Changing a nanobody against a Holophagaceae carrier domain-containing protein

The target was a carrier domain-containing protein from Holophagaceae, or possibly one domain of it: MPPKTQDEILQWVRAALKTNFQLDPRSVHLDSNLFTDLGLDSIDEVELAQHMQEFTGRRLAPDDFRVLCTVEDVVLSVQKMLEA

The starting nanobody, numbered sequentially along its chain, was: QVQLQESGGGLVQAGGSLRLSCAASGNISNINDMGWYRQAPGKEREFVASIISGGITRYADSVKGRFTISRDNAKNTVYLQMNSLKPEDTAVYYCAVVGWDEDNGWLLTVYWGQGTQVTVSS

Binding was never measured, and every structure and outcome described here is a computed prediction.

The first mutant, N104S, changed a CDR3 asparagine that had no stable contact with the target. It was predicted to be tolerated, and the parent sequence, the best design so far, stayed as it was. Ser104 found no steady partner either, although binder Leu107 now rested against target Arg59. Exchanging small polar side chains that touch nothing probably mattered little.

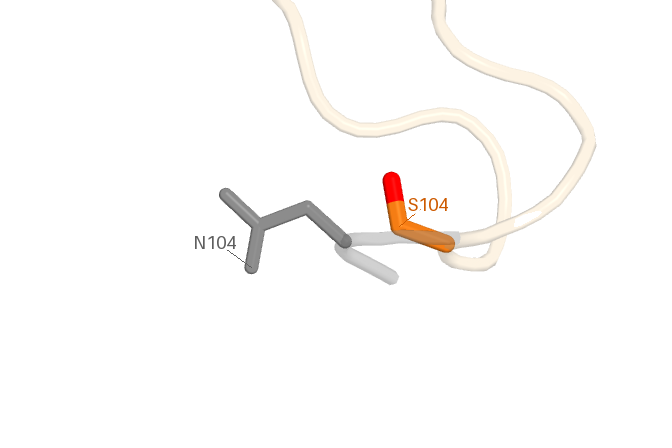
N104S is shown with no target residue near enough to draw; close-ups have the old side chain in gray, the new one in orange and target residues in blue. Here and below, any dashes link polar atoms that lie close in one sampled model; the text follows the consensus of the predictions, so the two can differ.

In Y59W+L108M, CDR2 Tyr59 had only grazed target Phe35, while CDR3 Leu108 had packed against target Val46 and Phe65. The mutant performed about as well as the parent sequence in silico and was not kept. Trp59 remained marginal, and Met108 held both contacts and reached target Ala49. Flexible, nonpolar methionine seemed a fair substitute for leucine here.

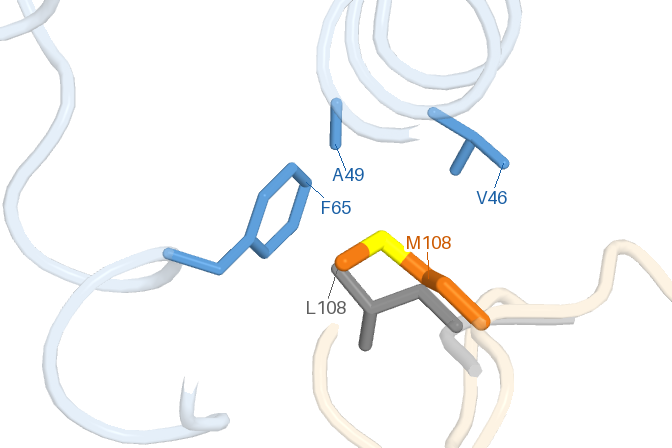
L108M is shown with target Val46, Ala49 and Phe65.

N32Y replaced a CDR1 asparagine that lay against target Phe65 and hydrogen bonded to target Arg66. The score was essentially unchanged, so the parent sequence stood. Tyr32 packed against both residues without the hydrogen bond, suggesting an even trade of polar contact for ring surface.

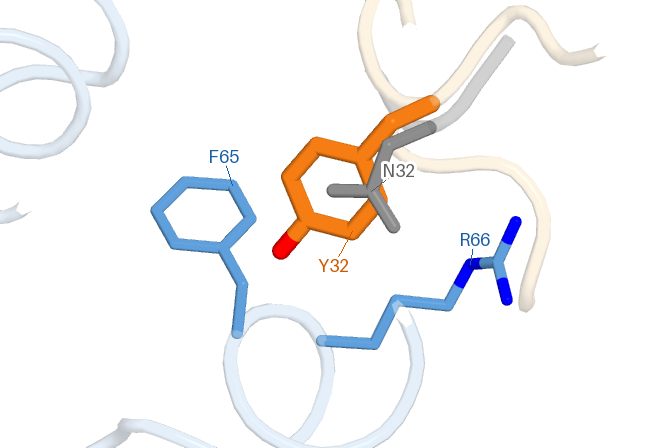
N32Y is shown with target Phe65 and Arg66.

R58N+W100Q altered two regions. In CDR2, Arg58 had leaned on target Phe35 and formed a salt bridge with target Glu45, and in CDR3, Trp100 had covered target Leu60, Ala61 and Pro62. The pair was predicted to be damaging, and the mutant could not be placed reliably on the target. Losing the positive charge, the broad ring or both could have been responsible.

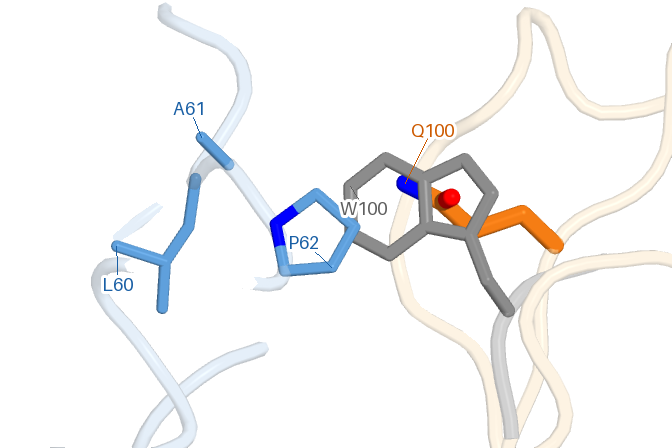
W100Q is shown with target Leu60, Ala61 and Pro62.

R58A changed the same binder arginine, the partner of target Phe35 and Glu45, on its own. This mutant underperformed in silico and had no dependable pose. Alanine can neither pair with a carboxylate nor stretch along a ring, so the arginine's charge or reach was probably needed.

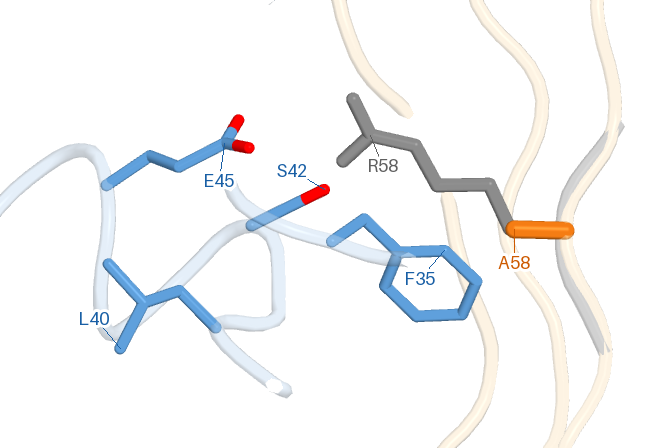
R58A, laid onto the earlier design's pose, is shown with target Phe35, Leu40, Ser42 and Glu45.

Next came D33W+G105V+L107Y. CDR1 Asp33 had hydrogen bonded to target Ser42 while sitting near the like charge of target Glu45. In CDR3, Gly105 had made a backbone hydrogen bond with target Arg59, and Leu107 had brushed target Gln53. The mutant was inferior by the score, with an uncertain placement. Every replacement was bulkier, so crowding was plausible, but no single change could be blamed.

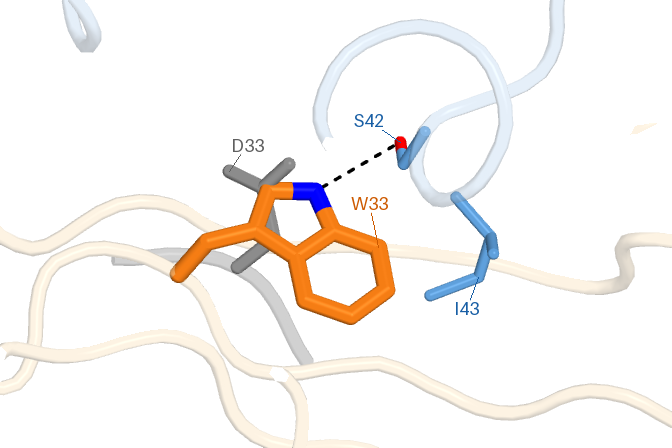
D33W is shown with target Ser42 and Ile43.

L107G removed the CDR3 side chain that had only skimmed target Gln53. It outperformed the parent sequence in silico and took its place. Gly107 itself made just a faint contact with target Arg59, but binder Glu102 gained a salt bridge to that arginine, binder Trp106 settled against target Gln53, and binder Asn32 packed against target Arg66. Glycine may have given the loop the room or flexibility to seat its other residues better.

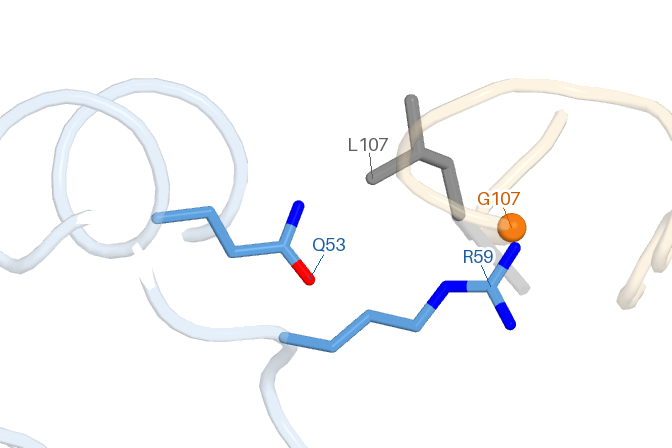
L107G is shown with target Gln53 and Arg59.

On this new parent sequence, R58G stripped away the CDR2 side chain that met target Phe35 and Glu45. The change was predicted to be severely damaging and left no trustworthy pose. As with alanine, the likely cause was the loss of both salt bridge and packing, which the altered CDR3 apparently could not offset.

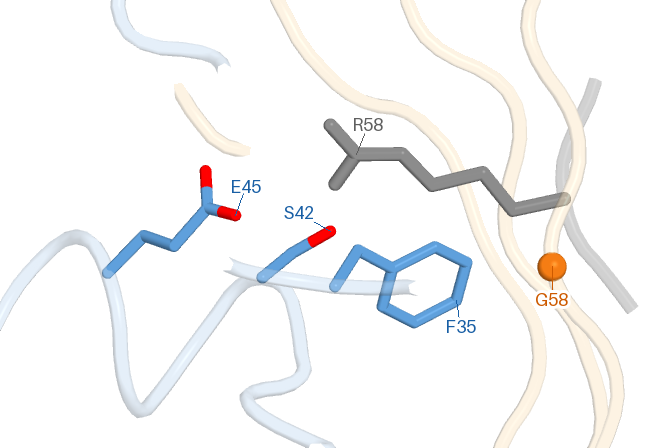
R58G is shown with target Phe35, Ser42 and Glu45.

S50G changed a CDR2 serine that was only just in contact with target Ser42. The mutant was far inferior by the score, and its position on the target was unresolved. So faint a contact did not explain so large a loss, though glycine may have loosened the strand supporting CDR2.

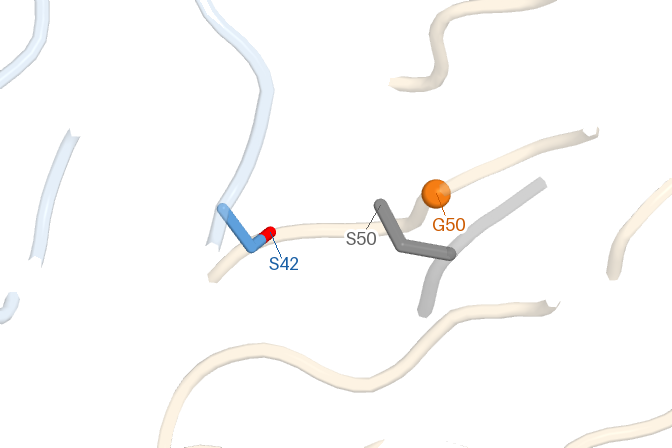
S50G is shown with target Ser42.

N32I+V98I replaced CDR1 Asn32, which had packed against and hydrogen bonded to target Arg66, and CDR3 Val98, which had touched target Val46 and Phe65. The combination was predicted to be advantageous and became the parent sequence. Ile32 lay against target Phe65 and Arg66, and Ile98 against target Ser42, Ile43 and Val46. Binder Arg58 gained a hydrogen bond to target Ser42, binder Asp33 was no longer close to target Glu45, and binder Leu108 left target Val46. Better nonpolar filling against the target's helices may have helped, although neither change was tested alone.

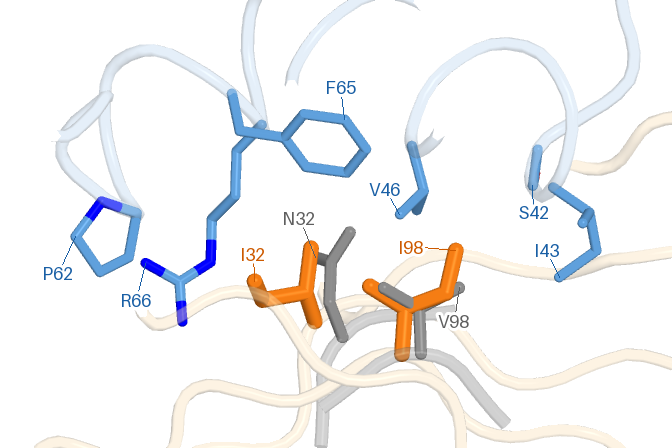
V98I and N32I are shown with target Ser42, Ile43, Val46, Pro62, Phe65 and Arg66.

I98V+W100F+W106D fell entirely within CDR3. Ile98 had contacted target Ser42, Ile43 and Val46, Trp100 had covered target Arg59, Leu60 and Pro62, and Trp106 had spread across target Gln53, Glu54 and Gly57 through Arg59. The mutant underperformed badly in silico. Val98 kept only target Val46, and Phe100 only target Pro62. Asp106 formed a salt bridge with target Arg59, but binder Glu102 lost its bonds to that residue. The new charge pair apparently could not repay so much lost packing.

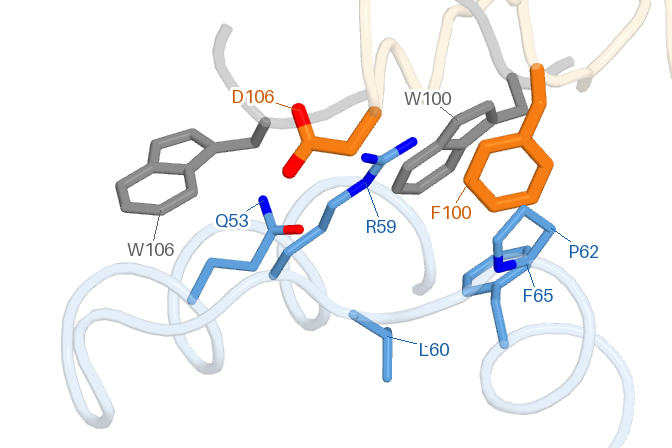
W106D and W100F, with the old binder laid onto the new pose, are shown with target Gln53, Arg59, Leu60, Pro62 and Phe65.

In N30Q+D33E+A96L, CDR1 Asn30 and CDR3 Ala96 had lacked steady contacts, while CDR1 Asp33 had hydrogen bonded to target Ser42. Superior by the score, this mutant was carried forward as the parent sequence. Gln30 grazed target Pro62 and Asp63, and Glu33 kept the hydrogen bond despite lying near target Glu45. Leu96 packed against target Ile43, which binder Ile98 gave up. Framework Tyr37 gained hydrogen bonds to target Asp41 and the backbone of target Ile43, and binder Ser50 replaced binder Arg58 in bonding to target Ser42. A closer fit around these target residues was a likely benefit, but the credit belonged to the changes as a group.

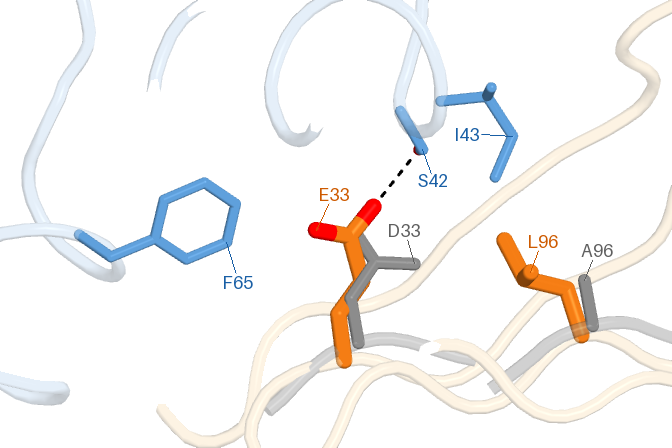
D33E and A96L are shown with target Ser42, Ile43 and Phe65.

G105S+L108V changed two CDR3 residues, the glycine with a backbone hydrogen bond to target Arg59 and the leucine resting on target Phe65. The result was predicted to be damaging. Ser105 hardly reached target Arg59, and Val108 touched target Val46 in place of Phe65. Binder Gln30 gained a hydrogen bond to target Arg66, but the salt bridge from binder Glu102 vanished, as did packing of binder Ile32 on target Pro62 and binder Ile52 on target Arg66. The loop may have shifted enough to disturb its neighbors.

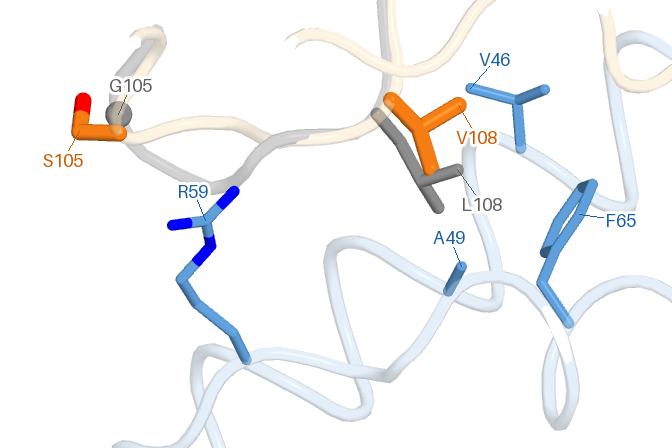
L108V and G105S are shown with target Val46, Ala49, Arg59 and Phe65.

S53K+L108V combined the same change to binder Leu108, the contact for target Phe65, with one at CDR2 Ser53, which sat at the fringe of target Arg66. It fell far below the parent sequence in silico. Lys53 stayed marginal, Val108 again moved to target Val46, and binder Ile32 and Ile52 lost the same contacts as before. The recurring pattern suggested that valine was too short, and lysine near a target arginine may have added repulsion.

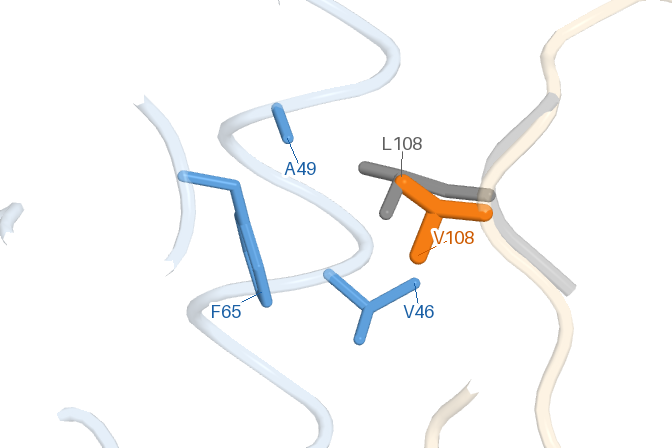
L108V is shown with target Val46, Ala49 and Phe65.

E102R+W106D replaced the CDR3 glutamate that held target Arg59 by a salt bridge and a backbone hydrogen bond, along with the tryptophan lying across target Gln53, Glu54 and Gly57 through Arg59. The predicted damage was large. Arg102 had no stable partner, Asp106 made only a backbone hydrogen bond with target Arg59, and binder Trp100 slid from that arginine toward target Ala61. Reversing the charge and removing the ring probably undermined the hold on this target loop.

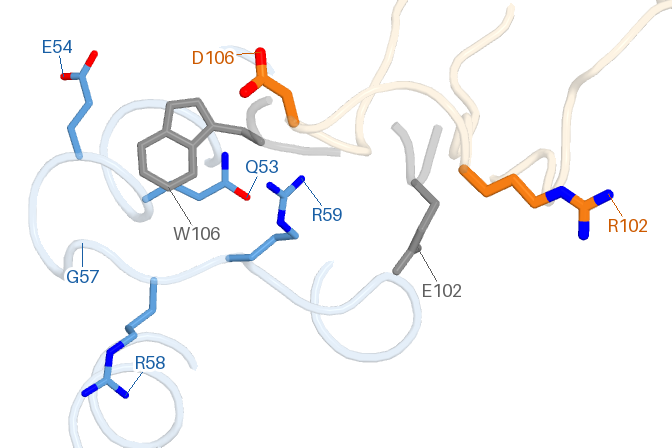
W106D and E102R are shown with target Gln53, Glu54, Gly57, Arg58 and Arg59.

E102R+N104L+W106D repeated those two changes and also replaced CDR3 Asn104, which in the parent sequence now made a backbone hydrogen bond with target Arg59. This mutant was inferior by the score, though less markedly. Arg102 kept a backbone hydrogen bond with target Arg59, Leu104 barely reached it, and Asp106 made a backbone hydrogen bond with target Gln53. The salt bridge and ring packing were still missing, which likely explained the deficit. Why leucine softened it was unclear.

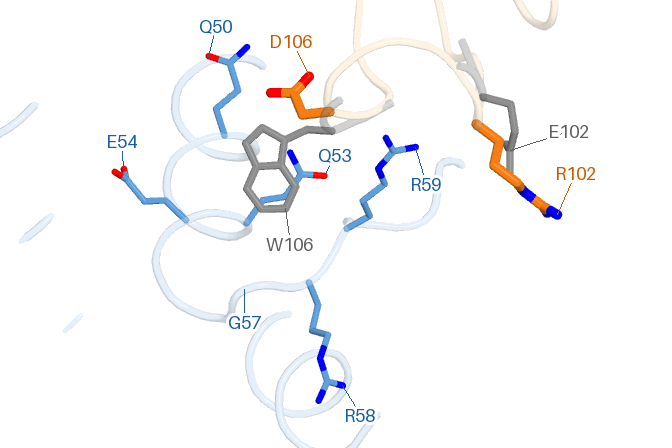
W106D and E102R are shown with target Gln50, Gln53, Glu54, Gly57, Arg58 and Arg59.

R58Y put an aromatic ring in place of the CDR2 arginine that engaged target Phe35 and Glu45. In silico, it underperformed by a wide margin. Tyr58 made no lasting contact, binder Ser50 lost its hydrogen bond to target Ser42, and binder Ile52 left target Arg66. Bulk alone was evidently not enough, and every replacement tried here had lacked arginine's long, positively charged side chain.

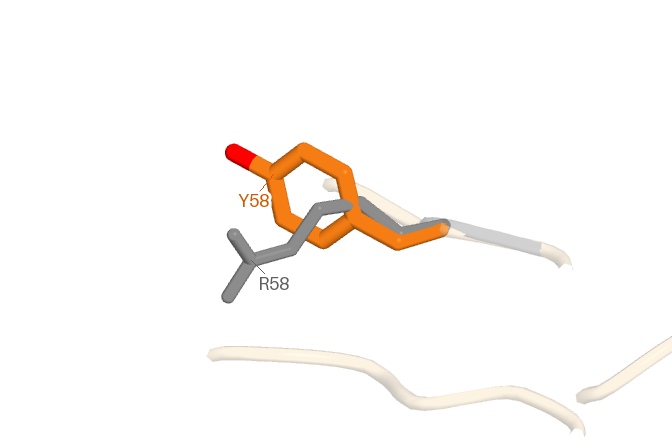
R58Y is shown with the old binder laid onto the new pose and no target residue near enough to draw.

G105Q+V110K changed CDR3 Gly105, with its backbone hydrogen bond to target Arg59, and CDR3 Val110, which packed against target Ile43 and Val46. The pair was predicted to be damaging. Gln105 preserved the hydrogen bond, but Lys110 touched only target Val46, and binder Leu96 also lost target Ile43. A charge probably suited this nonpolar patch poorly, although a cost from glutamine could not be excluded.

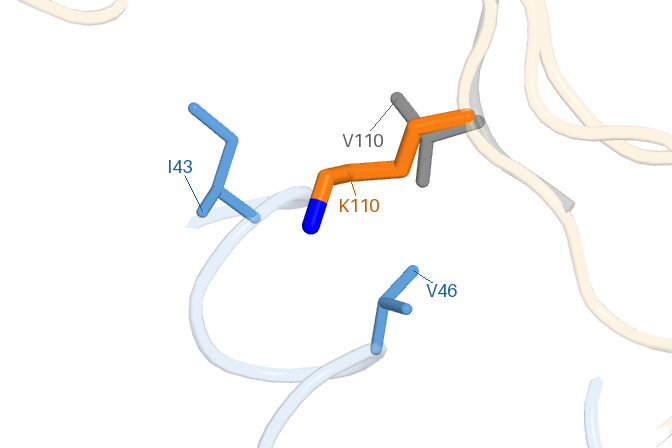
V110K is shown with target Ile43 and Val46.

The best design overall carried N30Q+N32I+D33E+A96L+V98I+L107G. It far outperformed the starting nanobody in silico, and its interface was predicted with confidence.

Its sequence was: QVQLQESGGGLVQAGGSLRLSCAASGNISQIIEMGWYRQAPGKEREFVASIISGGITRYADSVKGRFTISRDNAKNTVYLQMNSLKPEDTAVYYCLVIGWDEDNGWGLTVYWGQGTQVTVSS

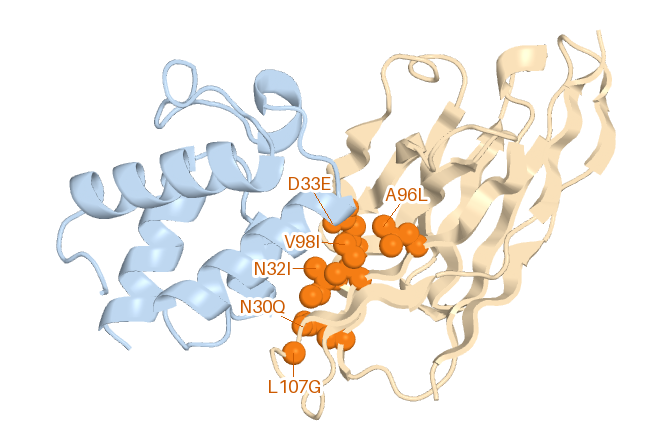
The whole final complex is shown with the target in pale blue, the binder in pale orange and side chains that differ from the start as orange spheres.

For this target, the predictions favored nonpolar cover of the helical surface formed by its Ile43, Val46, Pro62 and Phe65. The binder supplied it through Ile32, Leu96, Ile98, Leu108, Val110 and Trp112, with Ile52 against target Arg66. Beside this patch, they favored binder Arg58 pairing with target Glu45 and joining binder Phe47 against target Phe35. Hydrogen-bonding side chains at binder Glu33, Tyr37 and Ser50 served target Asp41 and Ser42.

Around target Arg59, the models favored the broad rings of binder Trp100 and Trp106, a negative charge at binder Glu102, and backbone hydrogen bonds involving binder Asn104 and Gly105. Glycine was preferred to leucine at binder position 107, apparently because it helped these neighbors fit.

The predictions argued most clearly against replacing binder Arg58 or reducing binder Ser50 to glycine, since those changes were tested alone. With less certainty, because the changes came in combinations, they also disfavored shrinking either CDR3 tryptophan, reversing the charge of Glu102, enlarging Gly105, shortening Leu108 to valine, and placing lysine at binder position 53 or 110.